Nanobody mutations against a Eubacteriales helix-turn-helix transcriptional regulator

The nanobody covers two helical stretches of this regulator and their adjoining loops, a surface that mixes tyrosines and leucines with charged side chains.

Target: MDKNFIRERITALRLKKGISEYKMSYDLGHSKNYINNIMNNDTLPALSELLYICEYFGISVSDFFEEEVENPVLVRKVTALAKELKEEDLNAVITVMEQLLKKKEQRQPR

Starting nanobody: QVQLVESGGGLVQAGGSLRLSCAASGSITDFNAMGWYRQAPGKQRELVAAIFRLGLIRYADSVKGRFTLSRDNAKNTVYLQMNSLKPEDTAVYYCNVSSSTDYWGQGTQVTVSS

Predicted structure:
């Protein structure tokens, strides 16, 4: 995850709401160029500002950073179950996941 | 359409308090932010306080700890309680509701004498 991910995610969320960079900057309480500076310069929002950005879009911070996955409902269920497991049981699940990923690689032609 | 009507402004001595009200005449069903901006003569309009979509409130650094933003969803009304007022708080205060379209009140004058 790099600086481009944050810029790309902000842009995607902004375009989904149909708002300009100028309007978003102003709505957040910044100068008119705030969002434009994030997009075109080597700057990122401070962590505190990212919290306001997430609130502005109506999402959690974890949702902001969530990568798109093929099966989001199933991945969320796995995550929820994993949060309730003890370390040793979680390690066992990780081992199974690693074995499944290794099996997938062995199926691909060279 | 949404129309915003501000009230509660006026003249007050430094150290005093005012409570601003902003009543919406229509339904606000989808918003990004709502709250208050202010503009002093010869200056740009600046954020004072805003409540965002999920309920987090942001205050300008200059008013943090002195001003309190609140909302009464049942009455479609937003309030700004302004305590410990200073001469530098003198400005026209505007209610704002930001959605796909911006809605602004006509403004209410707040004057804080030294």

All structures and binding outcomes here are computed, not measured. Numbering is sequential along each chain rather than by an antibody scheme. Each mutant is built on and compared with the template, the best design so far.

1. R53D/L56F changes CDR2, where R53 packs on target G58 near the like-charged K17, and L56 lies against target Y52 and E55. Per the prediction, the pair appears to compromise binding. No reliable pose emerges, and neither mutation can be singled out.

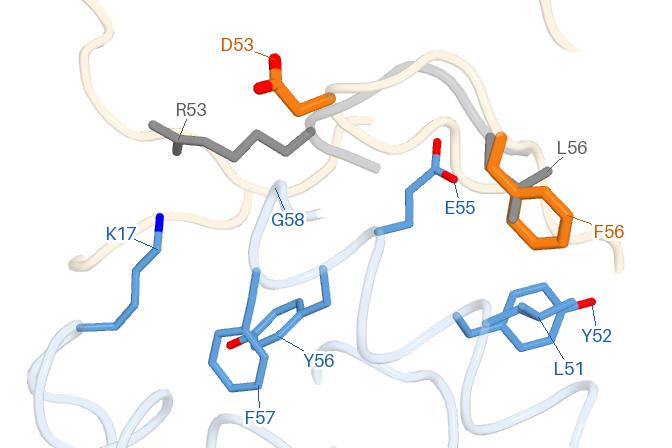
R53D/L56F near target K17, Y52, E55 and G58, with old side chains gray, new ones orange and target residues blue. Only one of the repeated predictions is pictured each time, with dashes for its possible hydrogen bonds; the text follows the consensus of the predictions, so the two can differ.

2. L54S/L56V replaces CDR2 leucines that hydrogen-bond to target E55 through their backbones; L54 also touches target G58 and I59. For this variant, predicted binding deteriorates. The pose is uncertain, and the smaller side chains may leave too little nonpolar contact.

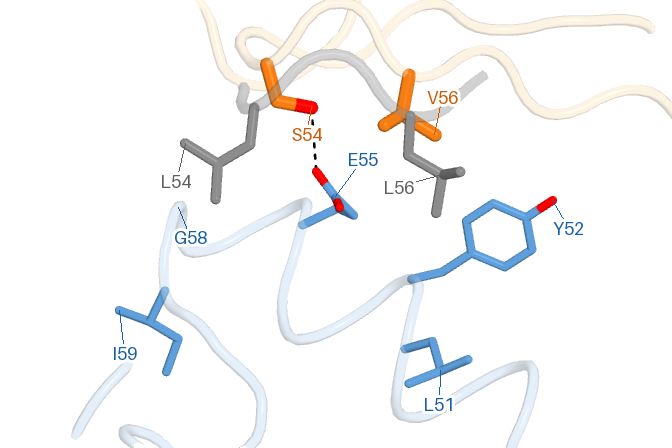
L54S/L56V beside target Y52, E55, G58 and I59.

3. F52M removes a CDR2 ring nestled among target L28, Y52, E55 and Y56. For F52M, modelled binding is lower, with no dependable pose. Methionine is hydrophobic too, so this patch probably favors the flat, rigid shape of a ring.

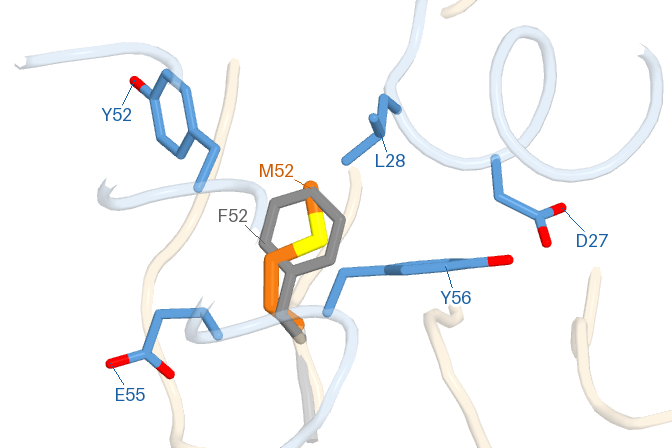
F52M among target L28, Y52, E55 and Y56.

4. L56Y changes only the leucine resting on target Y52 and E55. Per the calculation, it appears to weaken binding. The model cannot place the nanobody confidently; leucine's size and shape may fit here better than a bulky ring.

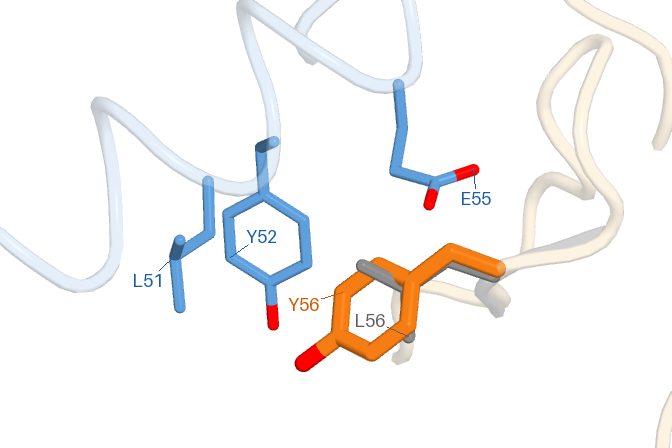
L56Y next to target L51, Y52 and E55.

5. R58Q replaces a CDR2 arginine that forms a salt bridge with target E49, hydrogen-bonds to the target's L28 backbone and packs on its Y52. For this variant, computed binding worsens and the pose is unresolved. Shorter and neutral, glutamine probably cannot serve all these partners.

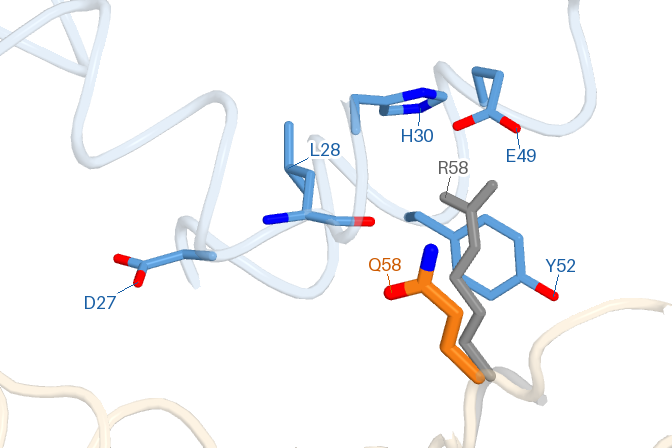
R58Q laid onto the template's pose, near target L28, E49 and Y52.

6. R53Q/S100N changes the arginine near target K17 and a CDR3 serine that grazes target K23. For this pair, predicted binding is much higher, and it becomes the template. Q53 still packs on target G58 and adds hydrogen bonds to the backbone of target E55 and Y56, while N100 only brushes the surface. Relief of charge repulsion is a plausible cause, though neither mutation is tested alone.

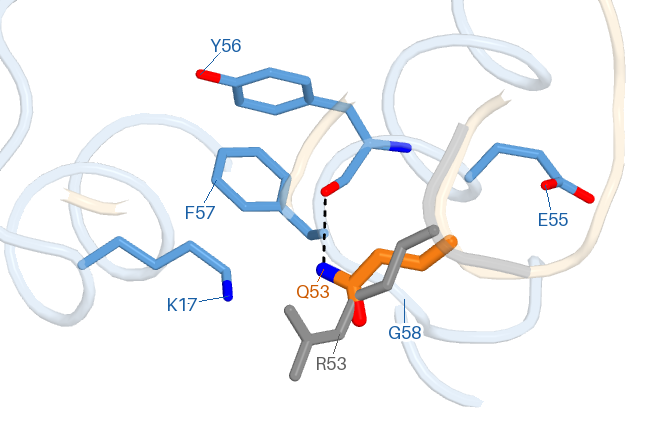
R53Q near target K17, E55, Y56 and G58.

7. S99E/N100T alters CDR3, where the S99 backbone hydrogen-bonds to target K23 and N100 skims target K17, I19 and K23. Per the prediction, the pair appears to be neutral, so the template stays. E99 keeps the backbone bond without forming a salt bridge, and T100 remains peripheral, suggesting that these side chains contribute little.

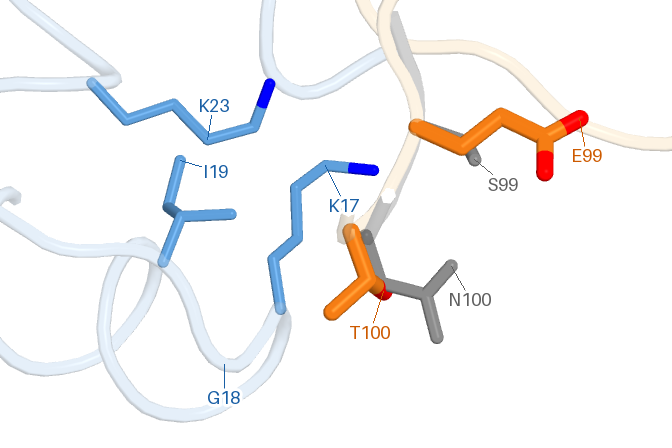
S99E/N100T beside target K17, G18, I19 and K23.

8. F52H/D102Q changes the ring between target L28, Y52 and Y56, and a CDR3 aspartate paired with target K23 but close to the like-charged D27. For this variant, predicted binding deteriorates sharply. No trustworthy pose remains; the smaller, polar ring, the loss of the salt bridge or both could be responsible.

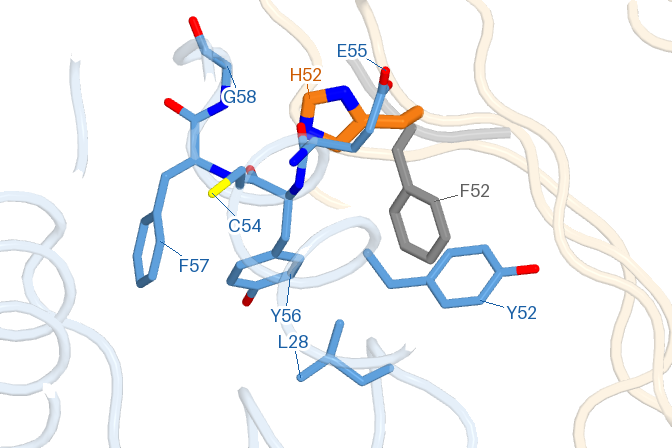
F52H laid onto the template's pose, among target L28, Y52, E55 and Y56.

9. R58W replaces the arginine linking target E49, L28 and Y52. For R58W, modelled binding is far lower, without a convincing pose. Tryptophan offers packing surface but no charge, which, together with R58Q, suggests that arginine's polar contacts matter.

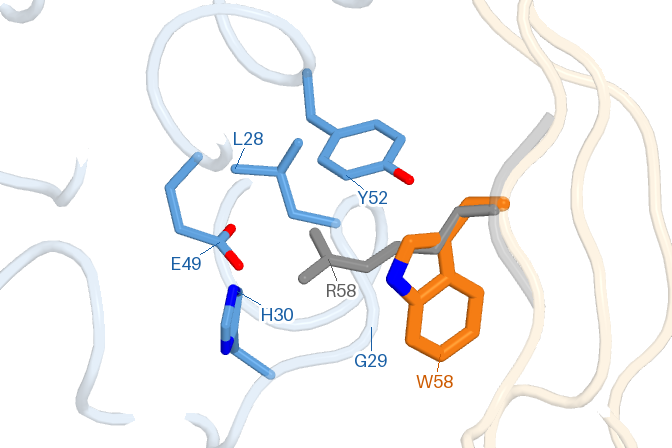
R58W laid onto the template's pose, near target L28, H30, E49 and Y52.

10. F52Y/T101E adds a hydroxyl to the ring on the target's aromatic patch and replaces a CDR3 threonine at the fringe of target K23. Per the calculation, binding appears about unchanged, and the template stays. The new tyrosine keeps the packing and hydrogen-bonds to the target's D27 backbone, while E101 makes little contact. Nanobody N32 trades its bond to target K17 for one to the target's Y56 backbone. Preserving the six-membered ring probably explains the tolerance.

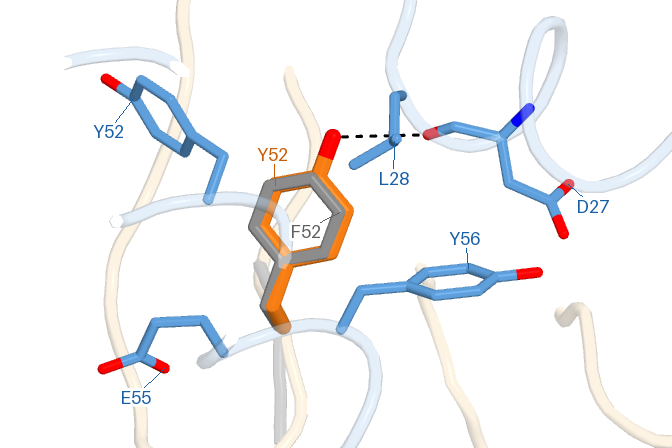
F52Y among target D27, L28, Y52, E55 and Y56.

11. F52I/R58K changes two residues that both lean on target Y52, the arginine also pairing with target E49. For this variant, computed binding falls steeply, and no pose is credible. Isoleucine lacks the ring, and lysine keeps the charge without arginine's broad hydrogen-bonding head; either could matter.

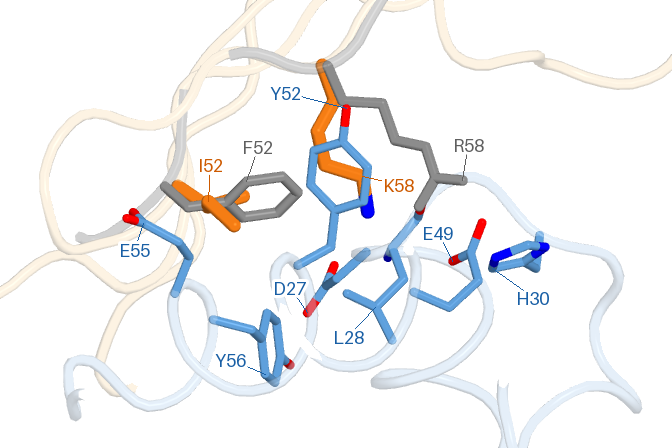
F52I/R58K laid onto the template's pose, near target L28, E49, Y52 and Y56.

12. L56S/N100D replaces the leucine on target Y52 and E55 and the asparagine skimming target K17. For this pair, predicted binding is lower. S56 gains a hydrogen bond to target E55 but leaves target Y52, and D100 hardly makes contact. Nanobody A33 now touches target Y56, while Q53 loses its bond to that residue's backbone. The new polar contact may not repay the lost packing.

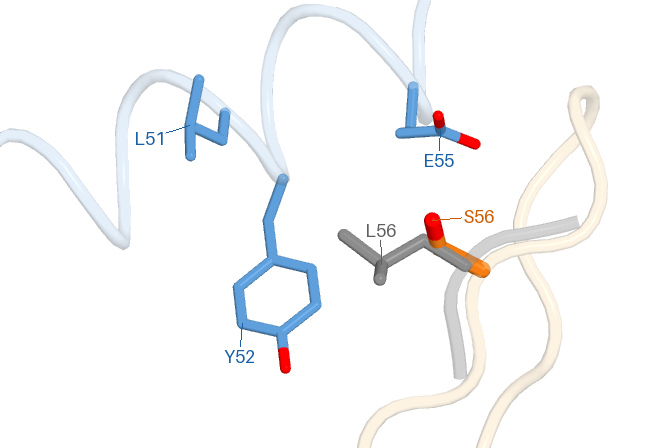
L56S next to target L51, Y52 and E55.

13. N32L/L54I changes a CDR1 asparagine that hydrogen-bonds to target K17 and touches target Y56, plus the leucine on target E55, G58 and I59. Per the prediction, the pair appears to compromise binding severely. With no reliable pose, contacts cannot explain the result, though isoleucine's branching beside the backbone could disturb CDR2.

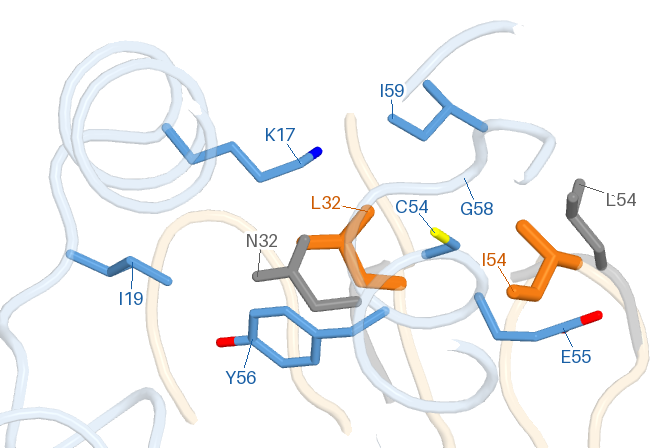
N32L/L54I laid onto the template's pose, near target K17, E55, Y56 and I59.

14. N32Y/S98A changes the same asparagine and a CDR3 serine that hydrogen-bonds to target K23 and D27. For this variant, predicted binding improves, making it the template. Y32 spreads across target K17, I19, K23 and Y56, and A98 rests on target D27. Nanobody R58 gains packing and a hydrogen bond with target H30, while Q53 loses its backbone bond to target E55. Broader packing may outweigh the lost hydrogen bonds, although the two mutations cannot be separated.

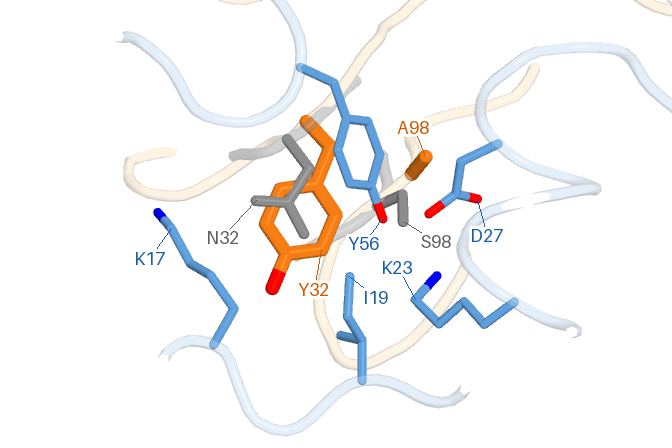
N32Y/S98A against target K17, I19, K23, D27 and Y56.

15. G55N/L56I changes CDR2 residues whose backbones hydrogen-bond to target E55; the leucine also contacts target L51 and Y52. For this pair, modelled binding is much lower, with no settled pose. Losing glycine's flexibility or leucine's shape might distort the turn around target E55.

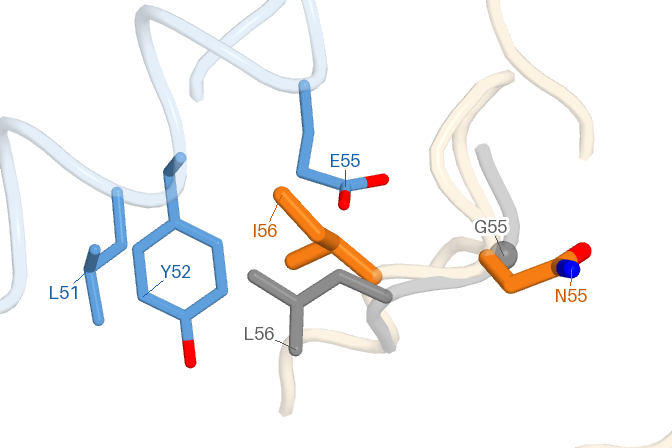
G55N/L56I laid onto the template's pose, beside target L51, Y52 and E55.

16. A33Q lengthens a CDR1 residue that scarcely reaches target D27. Per the calculation, it appears to boost binding and is carried forward. Q33 packs on target D27 and hydrogen-bonds to its backbone, probably filling unused space. Nanobody Q53 regains its backbone bond to target E55, N100 bonds to the target's K17 backbone, and R58 stops packing on target H30.

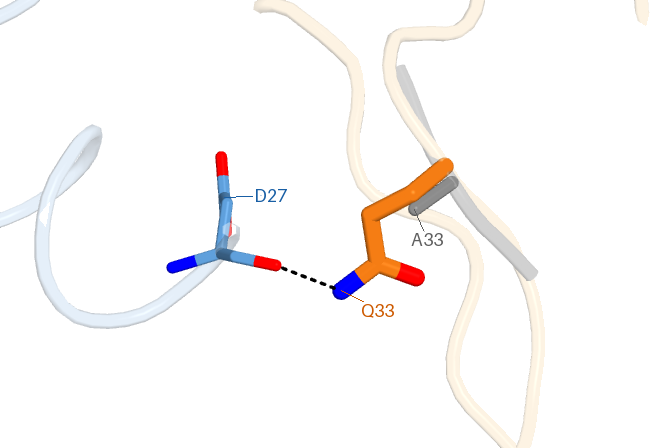
A33Q beside target D27.

The best design is mutant 16, carrying N32Y/A33Q/R53Q/S98A/S100N. It has a confidently modelled interface and is predicted to bind far better than the starting nanobody.

Final nanobody: QVQLVESGGGLVQAGGSLRLSCAASGSITDFYQMGWYRQAPGKQRELVAAIFQLGLIRYADSVKGRFTLSRDNAKNTVYLQMNSLKPEDTAVYYCNVASNTDYWGQGTQVTVSS

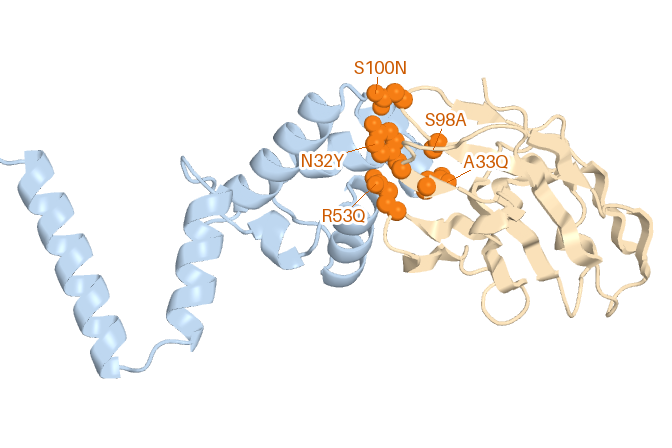
The final complex, with the target pale blue, the nanobody pale orange and side chains that differ from the start as orange spheres.

The predictions favor a CDR2 built around the target's L28, Y52, E55 and Y56. On the nanobody, that means phenylalanine or tyrosine at 52, arginine at 58 to reach target E49, and the L54, G55, L56 turn presenting its backbone to target E55. Neutral glutamine suits position 53 near target K17, and glutamine at 33 reaches the target's D27 backbone. A broad tyrosine at 32 is favored in company with alanine at 98.

CDR3 positions 99 to 101 look more tolerant. Nanobody D102 retains its salt bridge to target K23, and framework Y37, L47 and W104, never varied, cover target Y26 and G29. The predictions argue against giving up the six-membered ring at 52, replacing R58, or resizing or reshaping the CDR2 turn, though much of the evidence on that turn comes from paired mutations.